Q: The target is a response regulator from Flavobacteriaceae.

Target sequence: MKTKILLLDDDFLINFINKKYLKNEYPVKDTYDFMSASLALDFLRSEGVDKNLLYIIFLDINMTEMDGWEFMDILQSDFSSLNFEIHMLSSSISEEDKKRAEGYHFVNSYIDKPLNKSKLLPILESISS

Starting minibinder: SRELARELFEGLSEEQLEELLRQFRRFFGSDNFRRWVRDFEKEARESGDEDEVEFFKDILGELFDMFEVVKELFEEKRRRRQ

A model of the two together, with the target as the first chain:
């Protein structure tokens, strides 16, 4: 199965760090970074439907303008034909947030931002399969 | 390198450079930065992987280089405006 990696965080420096780690661990994978959810949605709207393509998304919950929850609602409603695996990124994760995320079937994990090698190791198995 | 960082940011306006400076200052004083360093120290202790230590140091150096270059470019644009 083909994969594309998307990074969504409105913090330029977090995206820079995350992209460095992802490219170091997955140098052959296409990695796209977005400073806003609306730009990521524009990208996804330009994509065709491919049943053999998995979008692996590292998603900041607390983005300004459109937050990660609003983004995921739109994925469920408007992009149901695409395959997603979402890893939520947060500086602080409450138990309420974890419970809320259980309502989204494509959310696979929570990760304290920024990324690093050890946080990516469990995800490598998912990306490789 | 500082030369690559200048190429990245030299086309930005004075306002864009000023906003980047605020972002750099916010990041270096942030919990995200402290957590990043703490997580790295834990991994370095547990793995002992010299390549990972060097990779972390390279990223950190790039961040500092970008910050210094953005400061220089901002000052250059401000002086030319006067």
């Amino acid at each position: 199965m083909k994969t594309k990696i998307l990074l969504l965080d409105d913090d330029f420096l977090i995206n820079f760090i995350n992209k460095k780690y992802l490219k170091n661990e997955y140098p052959v994978k296409d990695t796209y970074d977005f400073m806003s959810a609306s730009l990521a949605l524009d990208f996804l709207r330009s994509e065709g439907v491919d049943k053999n393509l998995l979008y692996i998304i590292f998603l900041d919950i607390n983005m300004t303008e459109m937050d990660g929850w609003e983004f995921m609602d739109i994925l469920q409603s408007d992009f149901s034909s695409l395959n997603f695996e979402i890893h939520m990124l947060s500086s602080s994760i409450s138990e309420e947030d974890k419970k809320r995320a259980e309502g989204y079937h494509f959310v696979n994990s929570y990760i304290d931002k920024p990324l690093n090698k050890s946080k990516l190791l469990p995800i490598l198995e998912s990306i490789s399969s | 390198s500082r030369e690559l960082a200048r190429e990245l940011f030299e086309g930005l306006s004075e306002e864009q450079l000023e906003e980047l400076l605020r972002q750099f200052r916010r990041f270096f004083g942030s919990d995200n930065f402290r957590r990043w360093v703490r997580d790295f120290e834990k991994e370095a202790r547990e793995s002992g992987d010299e390549d990972e230590v060097e990779f972390f140091k390279d990223i950190l150096g790039e961040l500092f280089d970008m910050f210094e270059v953005v400061k220089e470019l901002f000052e250059e644009k401000r002086r030319r405006r006067q």

All structures and binding effects discussed here are predicted, not measured.

What does N32I/R35Y/W36L/E52W do? The binder's Asn32 and Arg35 hydrogen-bond to target Ser91, Trp36 lies against target Ile17, Tyr21 and Pro114, and Glu52 forms a salt bridge with target Lys117.

A: This variant is predicted to diminish binding, so the starting design remains the reference. The Ser91 bonds and the salt bridge disappear, and Leu36 reaches only target Tyr21. Lost polar pairing and a smaller side chain at 36 may both matter, but their effects cannot be separated.

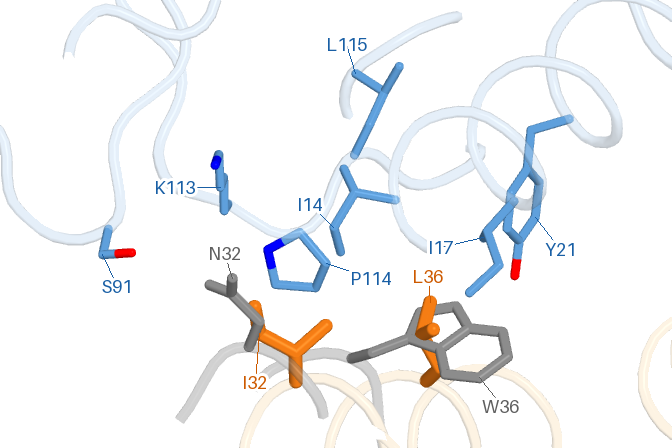
W36L and N32I near target Ile14, Tyr21 and Pro114, with old side chains gray, new ones orange and target residues blue. Only one of the repeated predictions is pictured each time, with dashes for its possible hydrogen bonds; only those that persist from model to model count as bonds in the text.

Q: What about E43M, in the binder's third helix? Glu43 hydrogen-bonds to target Asn116 and Ser118.

A: It is predicted to boost binding and becomes the reference. Met43 makes no lasting contact with the target, so the contacts do not explain the gain.

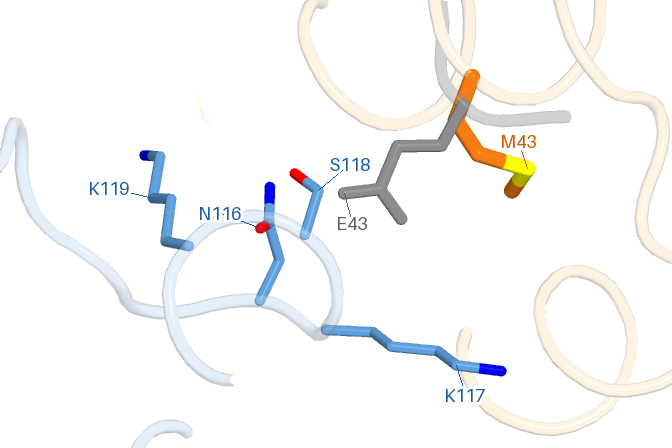
E43M beside target Asn116 and Ser118.

Q: And N32M? Besides bonding to target Ser91, the binder's Asn32 touches target Ile14 and Lys113.

A: Predicted binding is essentially unchanged, and the mutation is not kept. Met32 gives up the hydrogen bond but reaches target Pro114, perhaps an even trade of polar for nonpolar contact.

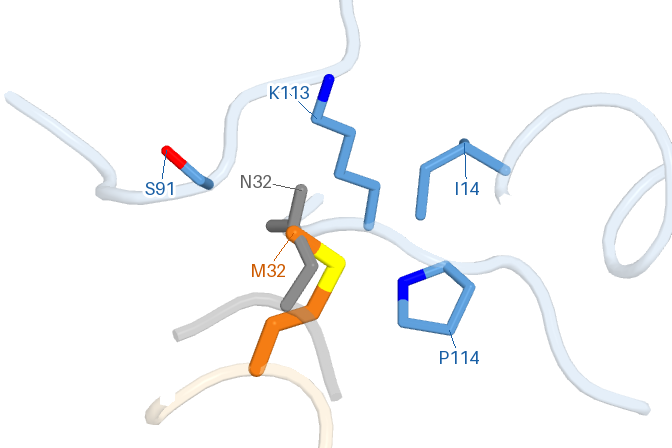
N32M among target Ile14, Ser91, Lys113 and Pro114.

Q: Does L8M matter? Leu8, in the binder's first helix, has no regular contact with the target.

A: It makes no appreciable difference to predicted binding, so Leu8 stays. Met8 only grazes target Phe12, probably too lightly to count.

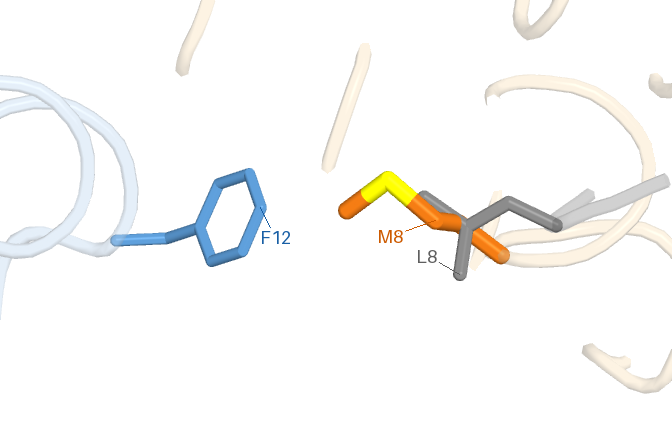
L8M near target Phe12.

Q: How does E19K fare? Glu19, in the binder's second helix, also lies clear of the target.

A: The charge reversal is predicted to diminish binding and is dropped. Lys19 makes no contact either, though binder Asn32 loses target Ile14 and other contacts rearrange. The cause is unclear.

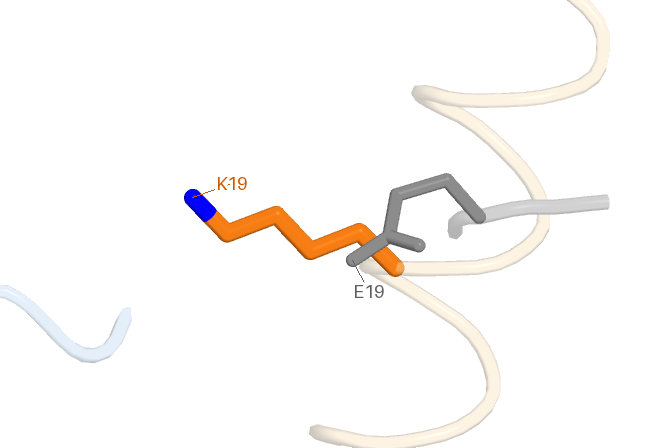
E19K, with no target residue close enough to be drawn.

Q: What happens with L63F? Leu63, in the binder's fourth helix, rests against target Phe16 and Ile17.

A: The mutation is predicted to diminish binding, and Leu63 is retained. Phe63 keeps both partners and adds target Leu13, but a rigid ring may fit this hydrophobic patch less comfortably.

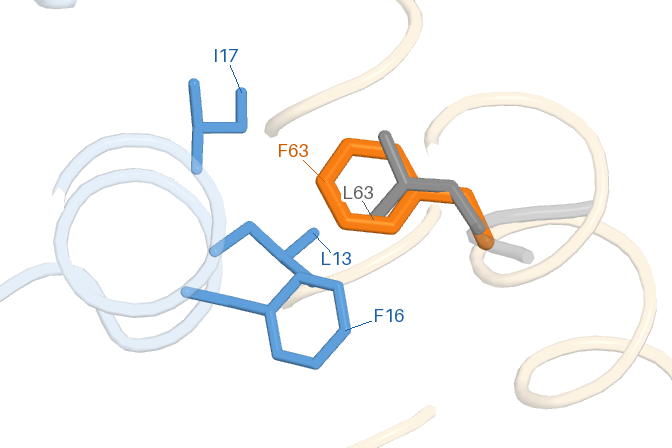
L63F against target Leu13, Phe16 and Ile17.

Q: What of its neighbor, with E62Y? The binder's Glu62 touches target Phe16 and forms a salt bridge with target Lys20.

A: This is predicted to diminish binding, so Glu62 stays. Tyr62 still meets Phe16, but a neutral side chain cannot supply the salt bridge, which likely accounts for the loss.

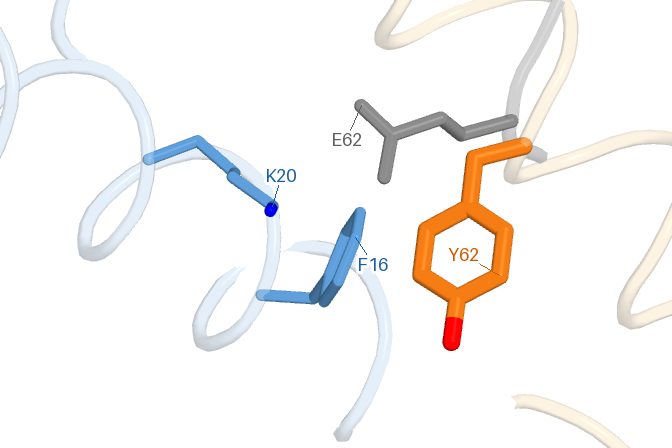
E62Y beside target Phe16 and Lys20.

Q: How about Q23M/N32D/E52I/F55Y? The binder's Gln23 brushes target Phe12 and Leu13, Asn32 bonds to target Ser91, Glu52 touches target Lys117, and Phe55 covers target Lys20, Tyr21 and Asn24.

A: Together they are predicted to diminish binding sharply, and none is kept. The binder cannot be placed reliably on the target, so neither the new contacts nor the responsible mutation can be identified.

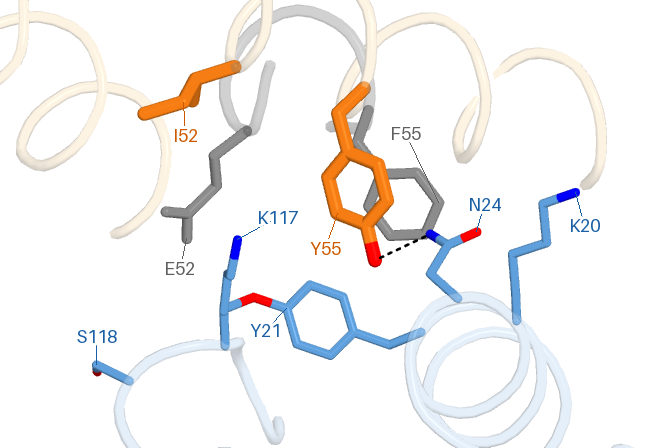
F55Y and E52I near target Tyr21, Asn24 and Lys117.

Q: What does F27V do? Phe27, in the binder's second helix, spans target Leu13, Ile14 and Ile17.

A: It is predicted to diminish binding greatly and is set aside. Val27 reaches only Leu13, and binder Arg35 and Asp39 lose their bonds to target Ser91 and Lys119. The large ring probably fills this hydrophobic surface and steadies the surrounding interface.

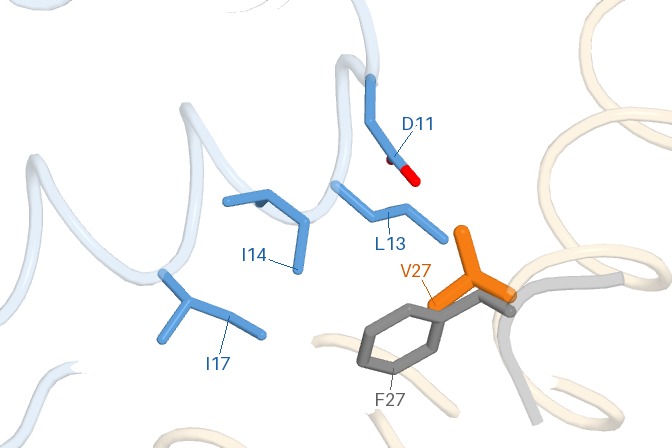
F27V facing target Leu13, Ile14 and Ile17.

Q: And F27G/D39E/E52K/F55Y? The binder's Phe27 and Phe55 sit as described, Asp39 pairs with target Lys119, and Glu52 touches target Lys117.

A: The combination is predicted to diminish binding severely, leaving the reference as it is. Gly27 scarcely reaches the target, Glu39 loses the salt bridge, and Lys52 leaves the like-charged Lys117, although Tyr55 gains hydrogen bonds to target Asn24 and the Lys20 backbone. Given F27V, removing the ring at 27 plausibly contributes.

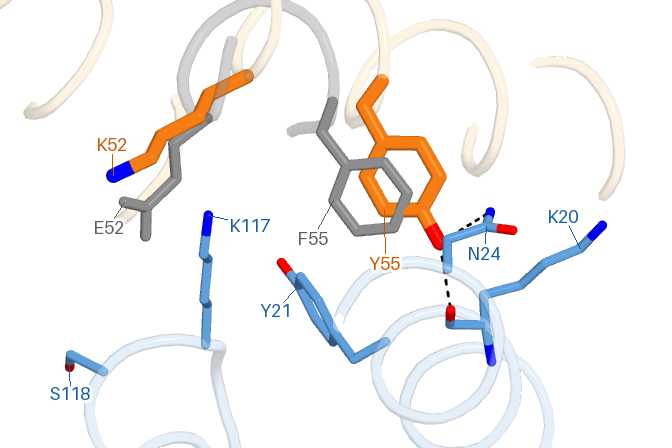
F55Y and E52K near target Lys20, Asn24 and Lys117.

Q: What about F55K alone, replacing the binder's ring over target Lys20, Tyr21 and Asn24?

A: Predicted binding holds about level, and Phe55 stays. Lys55 loses Asn24 but lies along Tyr21 and hydrogen-bonds to the Lys20 backbone. Its long chain and polar tip seem to compensate for the ring.

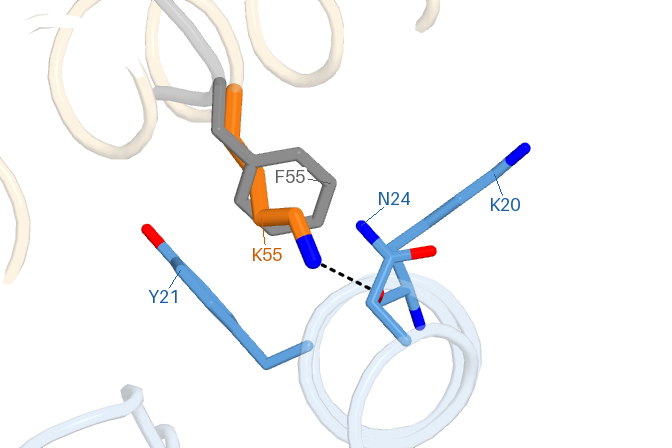
F55K beside target Lys20, Tyr21 and Asn24.

Q: How does N32D/W36F/E52M/L63V fare? The binder's Asn32 bonds to target Ser91, Trp36 to target Tyr21, Glu52 touches target Lys117, and Leu63 meets target Phe16 and Ile17.

A: This set is predicted to diminish binding substantially and is discarded. Asp32 and Met52 preserve the old contacts, but Phe36 loses the hydrogen bond and target Pro114, while Val63 trades Ile17 for target Leu13. The smaller hydrophobic side chains may fill the interface poorly, though neither is tested alone.

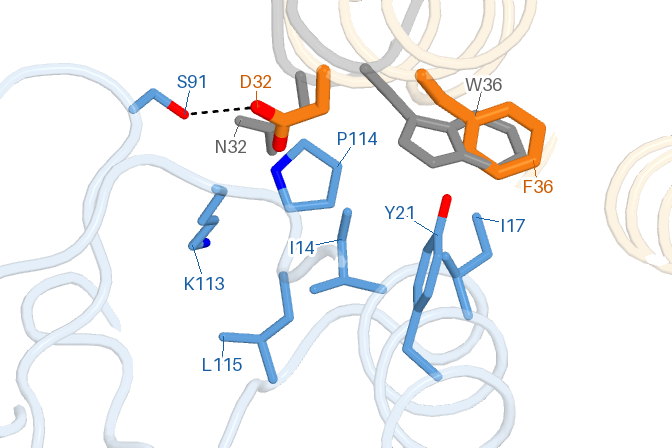
W36F and N32D near target Tyr21, Ser91 and Pro114.

Q: What happens with N32M/F40T/M43D/F67R? The binder's Asn32 sits by target Ile14, Ser91 and Lys113, while Phe40, Met43 and Phe67 have no consistent partners on the target.

A: The variant is predicted to boost binding and becomes the reference. Met32 adds target Pro114, Thr40 hydrogen-bonds to target Asn116, Asp43 does so to target Ser118, and Arg67 makes no contact. Binder Trp36 shifts its hydrogen bond to the backbone of target Leu115, and Glu52 regains its salt bridge with target Lys117. Since N32M was neutral alone, the short polar side chains at 40 and 43 are plausible contributors, but neither is isolated.

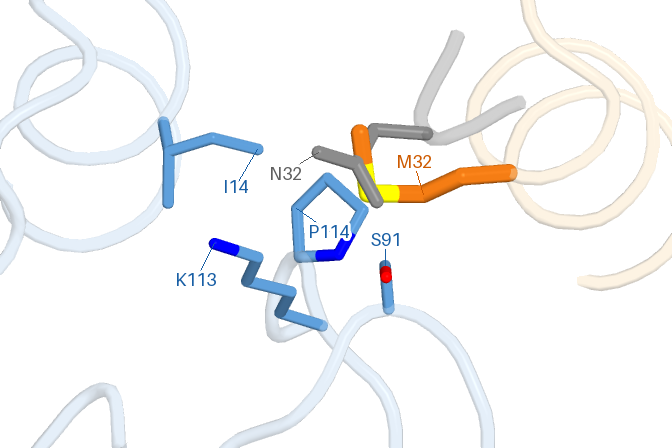
N32M against target Ile14, Ser91, Lys113 and Pro114.

Q: What about W36N/F55T/I59D/M66I? The binder's Trp36, Phe55 and Ile59 surround target Tyr21, and Met66 covers target Phe12, Leu13 and Phe16.

A: These mutations are predicted to diminish binding drastically and are not adopted. No dependable bound arrangement emerges. Replacing so much hydrophobic surface with small polar groups probably undermines the interface, and possibly the binder's fold.

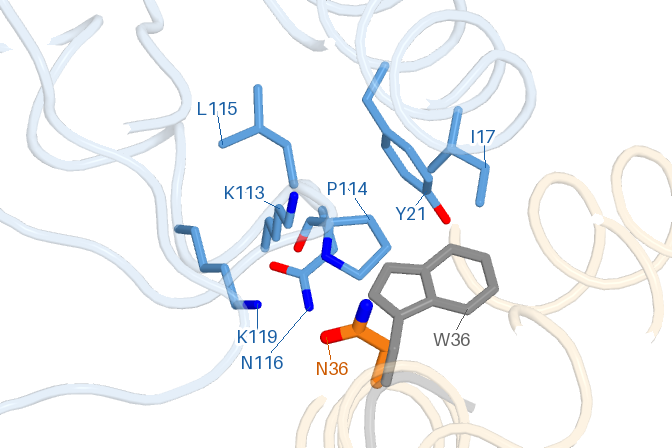
W36N near target Ile17, Tyr21 and Pro114, with the variant laid onto the earlier design's pose.

Q: And M32W? The binder's Met32 nestles among target Ile14, Ser91, Lys113 and Pro114.

A: Tryptophan here is predicted to diminish binding markedly, so Met32 stays. Trp32 gains target Ile17 but leaves Ser91, and binder Arg35 and Trp36 lose their bonds to the target backbone. The bulky ring likely displaces its neighbors.

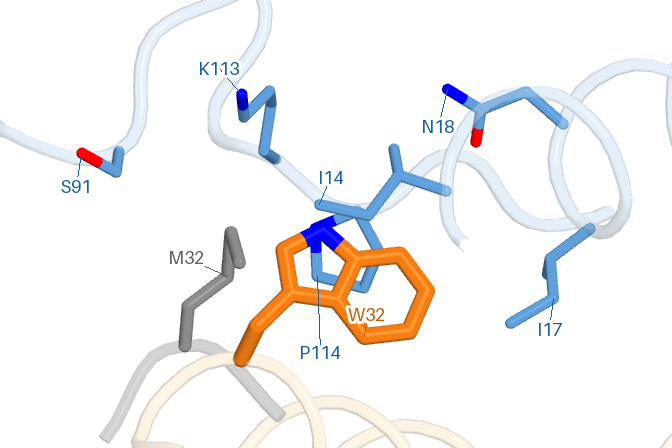
M32W among target Ile14, Ile17, Ser91 and Pro114.

Q: What does Q23F/M32N/T40Q/I59H do? The binder's Gln23 bonds to the backbone of target Phe12, Met32 touches target Pro114, Thr40 bonds to target Asn116, and Ile59 meets target Lys20 and Tyr21.

A: It is predicted to diminish binding steeply, and the reference stands. The binder's placement is too uncertain to assign contacts. Both variants with a polar residue at 59 behave this way, but their other mutations could be responsible.

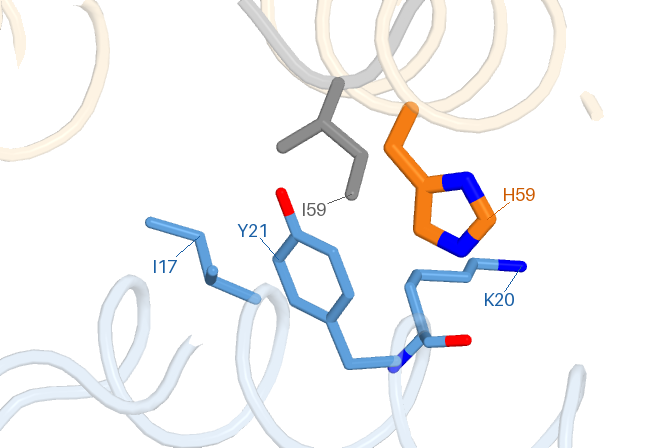
I59H near target Ile17, Lys20 and Tyr21.

Q: How about L63M? The binder's Leu63 now touches target Leu13, Phe16 and Ile17.

A: Predicted binding hardly moves, and Leu63 is kept. Met63 holds the same partners, suggesting that a flexible chain of similar size fits where phenylalanine does less well.

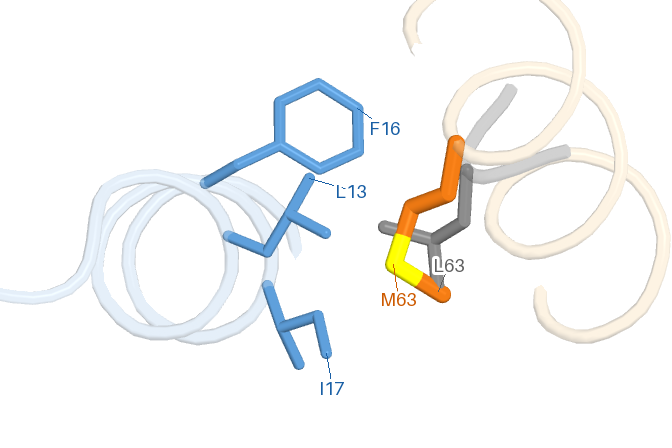
L63M against target Leu13, Phe16 and Ile17.

Q: Which design is best overall?

A: The one carrying N32M/F40T/E43D/F67R relative to the start. It is predicted to bind far better than the starting design, with a confidently modelled interface.

Final sequence: SRELARELFEGLSEEQLEELLRQFRRFFGSDMFRRWVRDTEKDARESGDEDEVEFFKDILGELFDMREVVKELFEEKRRRRQ

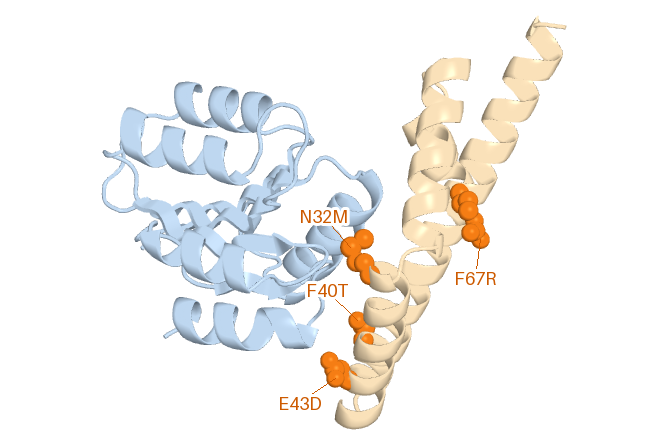
The final complex, with the target pale blue, the binder pale orange and side chains that differ from the start as orange spheres.

Q: What does this target want from a binder?

A: The predictions favor hydrophobic cover for the target helix bearing Leu13, Ile14, Phe16, Ile17 and Tyr21. On the binder, that means a large ring at 27 and leucine or methionine at 63, supported by Phe24, Phe28, Trp36, Ile59 and Met66, although that supporting group is never varied singly. Position 55 accepts phenylalanine or lysine, and 32 accepts asparagine or methionine.

Around this core, they favor acidic Glu62 opposite target Lys20. The best design also pairs Glu52 with target Lys117 and uses Arg35, Thr40 and Asp43 to hydrogen-bond to target Ser91, Asn116 and Ser118, though each bond's individual worth is uncertain.

They argue against shrinking binder Phe27, putting bulky rings at 32 or 63, replacing the charge at 62 with tyrosine, placing lysine at 19, or making several of the hydrophobic contact residues polar at once.